A minibinder for a bacterial DUF488 domain-containing protein

How does a small helical protein cover a surface that is partly oily and partly charged? That was the problem at this site on a bacterial DUF488 domain-containing protein, where phenylalanines and leucines lay among glutamates, an aspartate and a lysine. Burying hydrocarbon is generally favorable, but stripping water from a charge is costly unless a partner compensates.

The target sequence: MDLFTIGFTQTSAEEFFESLKKNHIKTLIDVRLNNSSQLAGYAKKNDLKYFLKALCDIHYVHILDLAPTKEMLDQFKKQKNMSWIEYEQSYLNLIDNRKIEKKLSPELFENGCLLCSEKKPHHCHRRVLAEYLNEKWGDIRIKHL

The starting binder, 90 residues long: NRRKRNFLRFLKEKKKGLSKPGKEVASFMRFMVGTLDPNDPEFLDKVQIVKDFAKKMFEAQAGYYSPEVVKATLKFLDEFQAMITAYKNQ

Computed backbone of the complex, before any changes:
Amino acid sequence: MDLFTIGFTQTSAEEFFESLKKNHIKTLIDVRLNNSSQLAGYAKKNDLKYFLKALCDIHYVHILDLAPTKEMLDQFKKQKNMSWIEYEQSYLNLIDNRKIEKKLSPELFENGCLLCSEKKPHHCHRRVLAEYLNEKWGDIRIKHL
Amino acid sequence: NRRKRNFLRFLKEKKKGLSKPGKEVASFMRFMVGTLDPNDPEFLDKVQIVKDFAKKMFEAQAGYYSPEVVKATLKFLDEFQAMITAYKNQ
């Protein structure tokens, strides 16, 4: 199955929505801890959810079990007490302990797109999550948009 | 068909007179309207959704721009709204 990831920082609204439609995304899966702020300054959660369904036929869902904890985010981004390697391992342990691959259906991720803020996937939990799901379920083609 | 062409032409022509944030709004709207089926009974309703969402996105960022840039962009959006309203009243 195809699983996509996207970040919205330094991305125009046109580029963001074009990428989703071009790749036939069925579900936009928000893996951020906090989704109440505006998406890259251009959309609040409820406005984004409505627009995606009405104009793109895309389902939006926010899944907190896929988000890092506030403590992890603060240690990595604000306090800088944690290297990327330490953060990655902590996130892997977190989602493994949460049993996310046993709680969530693979069908949710079929033509799904993992959403977080970072422009590039390499130092973002969305990449780590996509790779974890492929290790647990197999047969995932990961495409970073 | 003719309505969709008129919306796309308006967005293309007005984009030229806007500063960068207004150009980005116009480009987004042109892309989204371009994806719509003009024969859809809901076509005008969907064009309305595009304009409303574009306005909300711009207003969320308007505090970063000069009053003149904000005024020009909102005037553009009001002119586009007038086109929607005119077609709905036909």

All structures and binding outcomes here came from computation, and none was measured.

The target presented F17 on one helical stretch, with E14, E18 and K21 nearby, and L48, F51 and L55 on another, beside D47. A loop around Y42 bordered them. The binder met this surface with its second and third helices. Each mutant was made from the running best, initially the starting binder, and compared with it.

1. L36I+K56F was predicted to bind far worse. K56, on binder helix 3, had formed a salt bridge with target D47. Phenylalanine lay against target Y42 and D47 but could not pair with the charge, a plausible cost. Binder F53 also lost touch with target A43 and L48, and loop position 36 gave up its marginal contact with target L55. Neither mutation was kept.

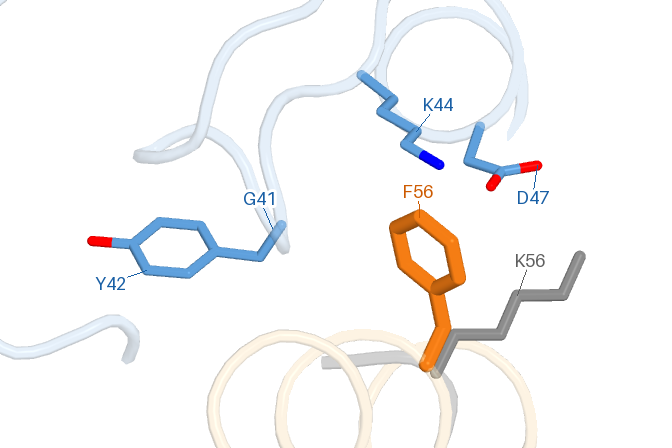
K56F beside target G41, Y42, K44 and D47, with the old side chain in gray, the new one in orange and target residues in blue. In every panel, a dashed line is a polar contact in that particular model; only those that persist from model to model count as bonds in the text.

2. For I49F+M57W, predicted affinity was much lower. Both mutations enlarged side chains on helix 3. Position 49 exchanged target F51 for A54, while tryptophan 57 added target G41 to the methionine's contacts with A13 and Y42. Other contacts were gained too, but binder V50 left target L55 and binder F31 left target K21. The extra bulk may have shifted how the helices sat.

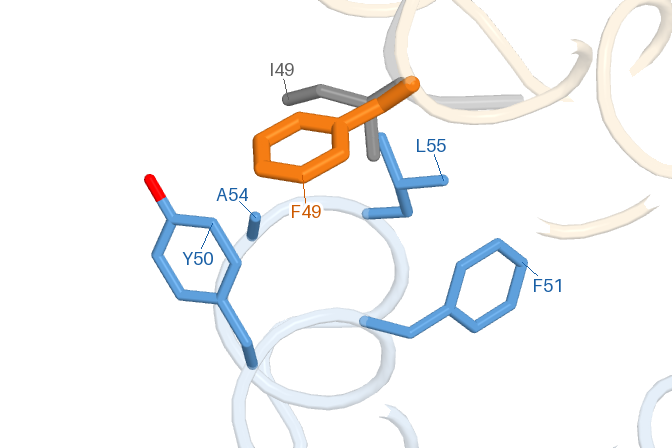
I49F with target Y50, F51, A54 and L55.

3. S27G+M32F, both on helix 2, was predicted to weaken binding. M32 had rested against target F17, F51 and L55; phenylalanine kept F17 and F51 but left L55 for K21 and C56. A rigid ring may have fitted less well than flexible methionine. Position 27 only grazed target E14 either way, though glycine can destabilize a helix.

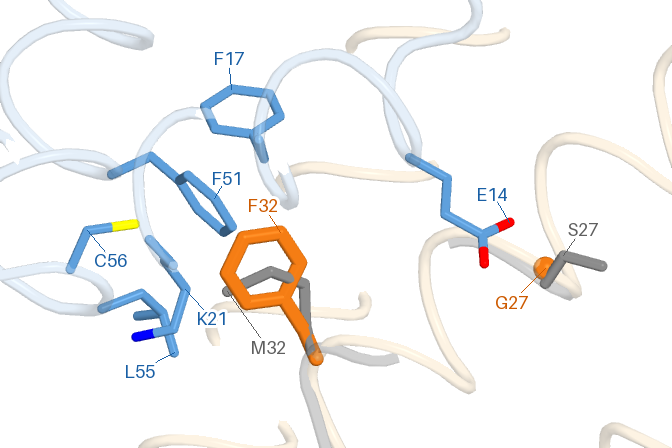
M32F and S27G with target E14, F17, K21, F51, L55 and C56.

4. K46F+Q61S was predicted to be strongly deleterious. These helix 3 residues had been peripheral, K46 brushing target A54 and L55, and Q61 brushing target G41. The mutant could not be placed reliably on the target, and such faint original contacts did not explain why.

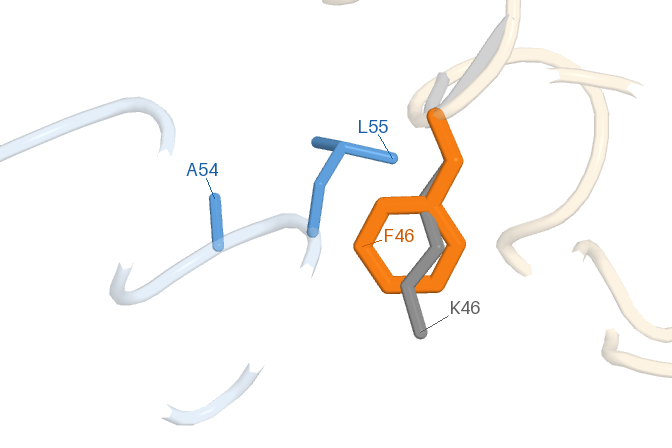
K46F, overlaid on the earlier design's pose, near target A54 and L55.

5. Predicted affinity was lower for F53M+K56R. Arginine preserved the salt bridge to target D47. F53, on helix 3, had spanned target F17, A43, D47, L48 and F51, whereas methionine reached only F17 and F51. Binder F28 and M32 also lost target F51. Losing the broad aromatic ring was the likelier cause, although the mutations were not separated.

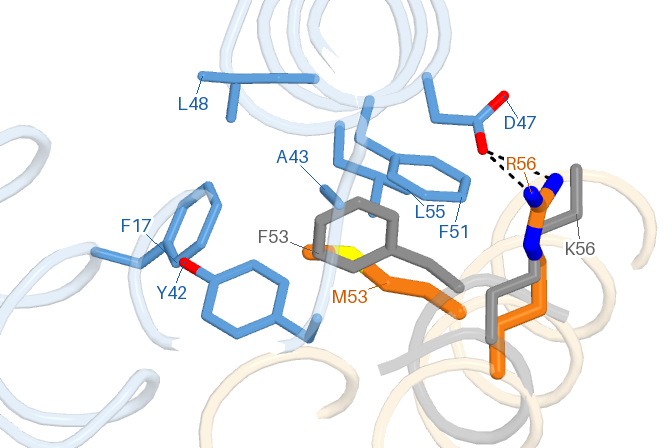
F53M and K56R with target F17, Y42, A43, D47, L48, F51 and L55.

6. S27Y+V50I+T85D was predicted to bind better and became the running best. On helix 3, V50 had touched only target L55; isoleucine, one carbon larger, also reached F51, and binder K46 settled against target L55. Tyrosine 27 still only grazed target E14, and position 85, on helix 4, had no lasting target contact. Fuller hydrophobic packing was a reasonable explanation, but V50I was not tested alone. All three mutations were carried forward.

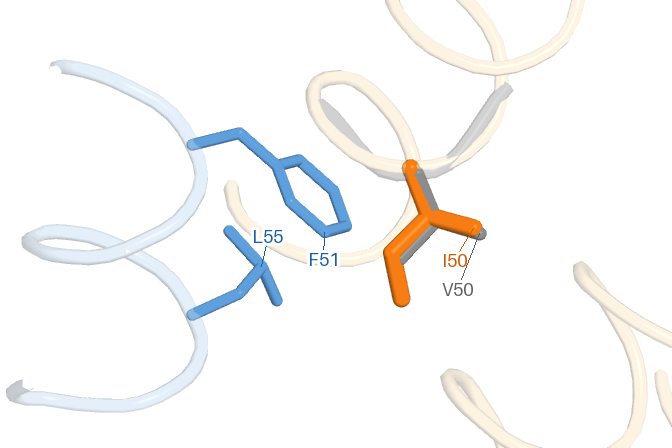
V50I next to target F51 and L55.

7. F28L+F31Y was predicted to weaken binding greatly. On helix 2, F28 had covered target A13, F17 and F51, while F31 lay along target E14, F17, E18 and K21. The mutant had no dependable bound arrangement. Leucine offered less surface and tyrosine brought a hydroxyl to accommodate, so either could have disturbed the packing around target F17.

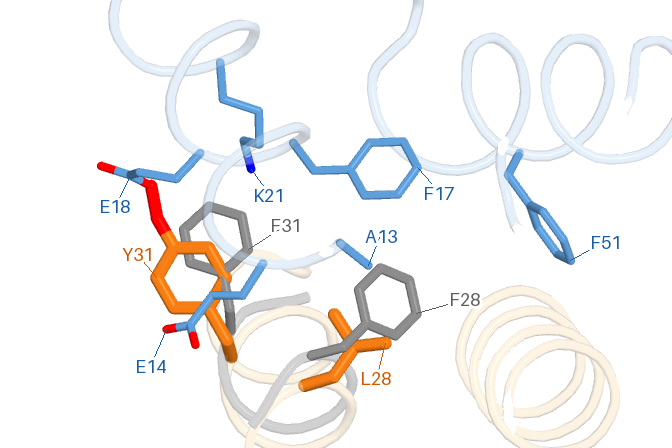
F31Y and F28L with target A13, E14, F17, E18, K21 and F51.

8. With F53W+M57L, predicted affinity fell sharply, and the binder's placement became uncertain. F53 had sat among target F17, D47, L48 and F51, and M57 against target A13 and Y42. Both replacements were hydrophobic, suggesting that shape mattered: tryptophan may have been too large, or branched leucine unable to follow methionine's path.

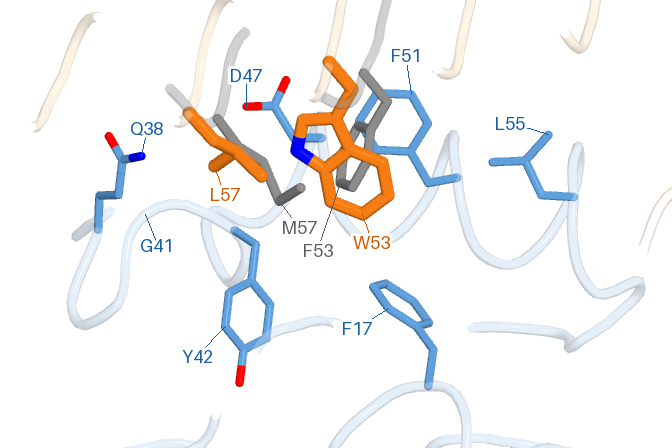
F53W and M57L with target F17, Q38, G41, Y42, D47, F51 and L55.

9. Y27K+K56L was predicted to bind much worse. Lysine 27 made only glancing contact with target E14, despite their opposite charges. Leucine 56 lost the salt bridge and scarcely reached target D47. Together with the first mutant, this suggested that the aspartate needed a positive partner, though each case included another mutation.

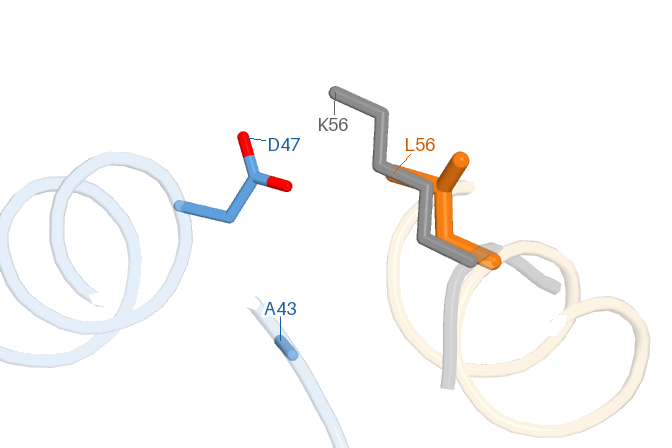
K56L near target A43 and D47.

10. M32S+L36I+I50K was predicted to be highly deleterious. Binder M32 and I50 had both covered target F51 and L55, with binder L36 at the fringe of L55. No reliable complex emerged. A small polar serine and a charged lysine were probably poor partners for that oily patch.

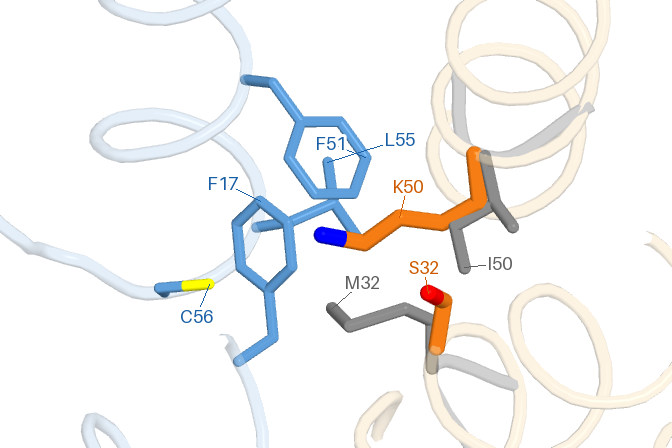
M32S and I50K, overlaid on the earlier design's pose, with target F17, F51, L55 and C56.

11. Predicted affinity was higher for K14L+Y64N, which became the running best. Neither position 14, on binder helix 1, nor position 64, on helix 3, held a persistent target contact before or after. An effect on the binder's own fold was possible, but the contacts did not account for the gain. Both mutations were carried forward.

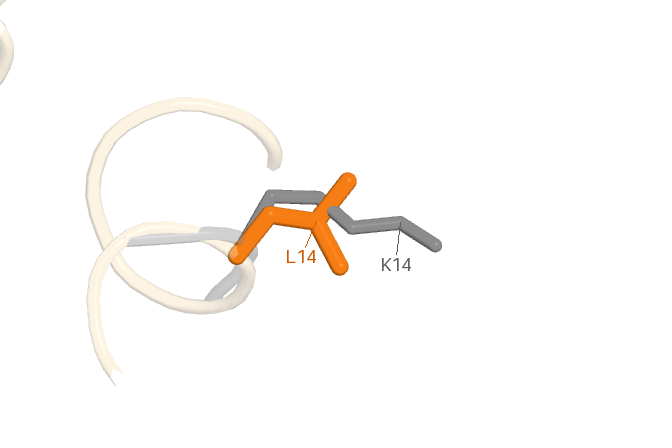
K14L, with no target residue close enough to be drawn.

12. F7L+T35D+A82K was predicted to bind worse. T35, on helix 2, had leaned against target K21, and aspartate kept that contact while adding a salt bridge. Positions 7 and 82, on helices 1 and 4, stayed clear of the target. The contacts left the decline unexplained; the new charge pair did not ensure a better mutant.

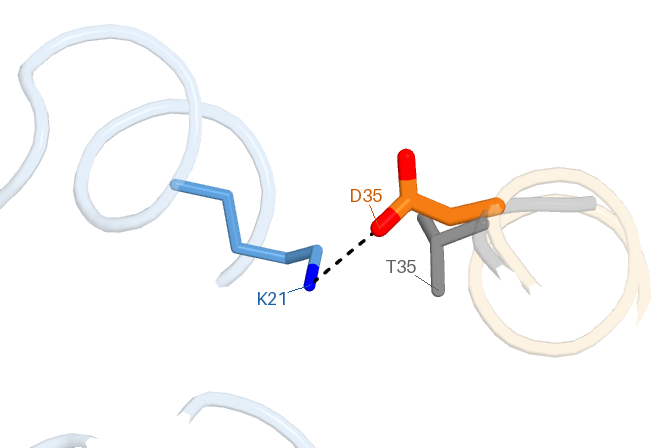
T35D beside target K21.

13. F7L+Y27G was predicted to be neutral, and the running best stayed as it was. Position 7 remained away from the interface, and glycine 27, like tyrosine, only skirted target E14. The tyrosine ring therefore seemed dispensable, making it a less likely source of the gain in mutant 6.

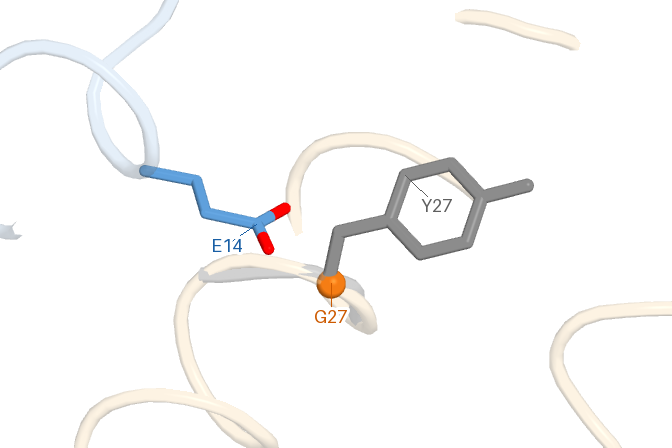
Y27G near target E14.

14. T35S+F53Y was predicted to weaken binding severely, and no trustworthy binding mode was found. Serine removed a methyl group from the threonine beside target K21. Tyrosine added a hydroxyl to the ring that had nestled among target F17, A43, L48 and F51. Burying that polar group may have been costly, although T35S could also have contributed.

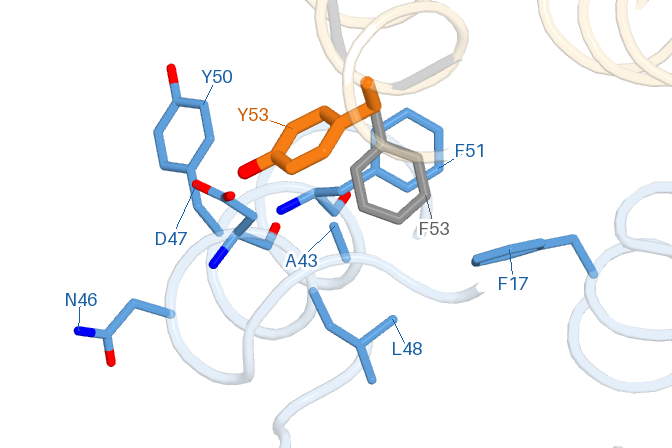
F53Y, overlaid on the earlier design's pose, with target F17, A43, N46, D47, L48, Y50 and F51.

15. Predicted affinity was far lower for K46I+I50L. Binder K46 had lain against target L55, and binder I50 against target F51 and L55. The mutant could not be positioned with confidence. Leucine branches farther from the backbone than isoleucine or valine, and isoleucine lacks lysine's reach and charge, so either mutation might have spoiled the fit.

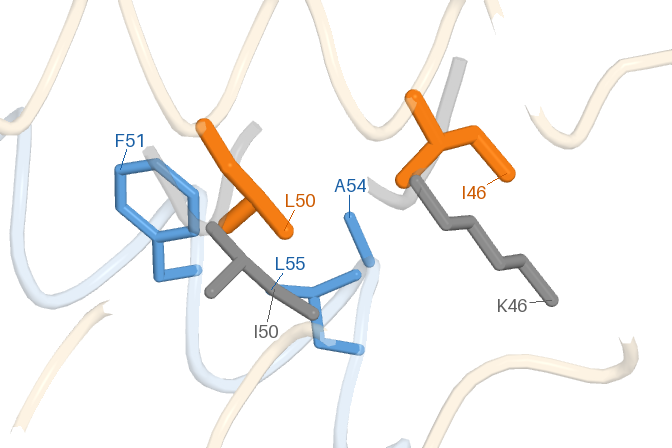
I50L and K46I with target F51, A54 and L55.

16. Y27G+T35D+M83R was predicted to be neutral and was not kept. Aspartate 35 again formed a salt bridge with target K21, while binder F31 lost contact with target F17. Position 27 remained marginal, and position 83, on helix 4, stayed off the target. The bridge again came without a net gain, perhaps because an exposed charge pair barely repays the water it displaces.

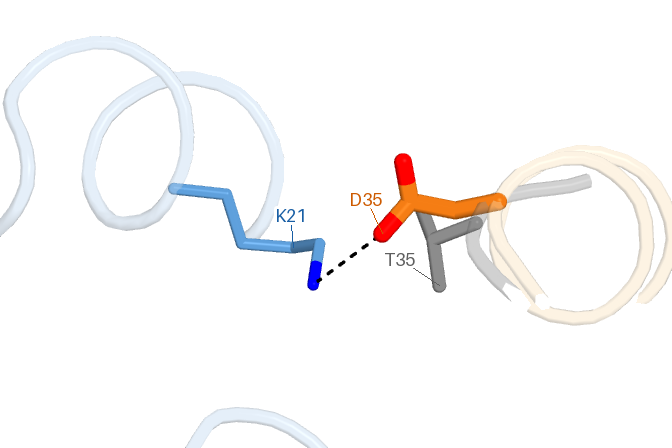
T35D with target K21.

17. T35E+Q61H was predicted to bind far worse. Binder T35 had touched target K21, and binder Q61 by now rested against target G41. Glutamate could in principle have paired with the lysine, but the mutant's position on the target was too uncertain to tell. Its greater length, or a histidine ring against the target's loop, may have interfered.

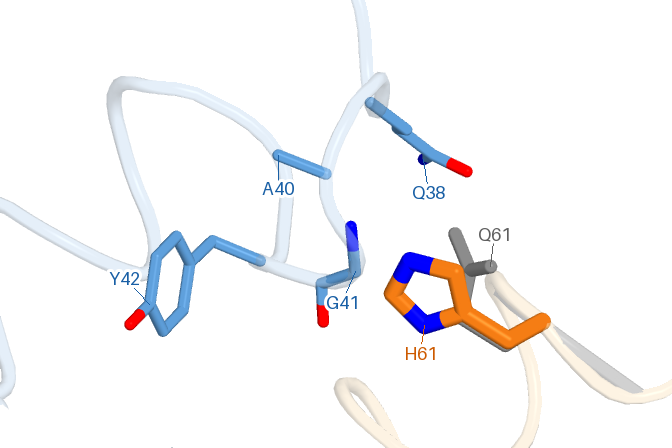
Q61H, overlaid on the earlier design's pose, near target Q38, A40, G41 and Y42.

The overall best was mutant 11, carrying K14L+S27Y+V50I+Y64N+T85D. It was predicted to bind far better than the starting binder, with a confidently modelled interface.

Its sequence: NRRKRNFLRFLKELKKGLSKPGKEVAYFMRFMVGTLDPNDPEFLDKVQIIKDFAKKMFEAQAGNYSPEVVKATLKFLDEFQAMIDAYKNQ

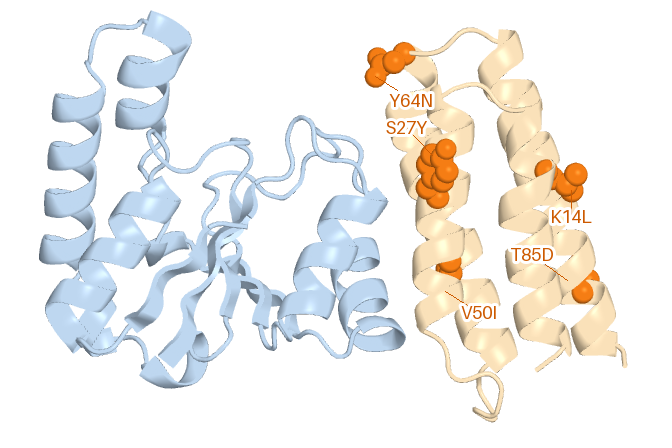
The final complex, with the target in pale blue, the binder in pale orange and side chains that differ from the start as orange spheres.

What did this target want from a binder? Mutations always came in groups, so preferences at single positions remained inferences. The predictions favored a closely fitted hydrophobic core: phenylalanines at binder positions 28, 31 and 53 around target F17, and methionine 32 with isoleucines 49 and 50 over target F51 and L55. At the rim, they favored binder K56 paired with target D47, binder M57 against target A13 and Y42, and retention of binder T35, K46 and Q61. Binder position 27 appeared tolerant, and an aspartate facing target K21 brought no evident advantage.

The predictions argued against larger rings at binder positions 32, 49, 53 and 57, a smaller side chain at 28 or 53, polar groups in the core, and loss of the positive charge at 56. Above all, they favored matching side-chain shape to the surface around target F17, F51 and L55, where even chemically conservative replacements appeared in mutants predicted to bind far worse.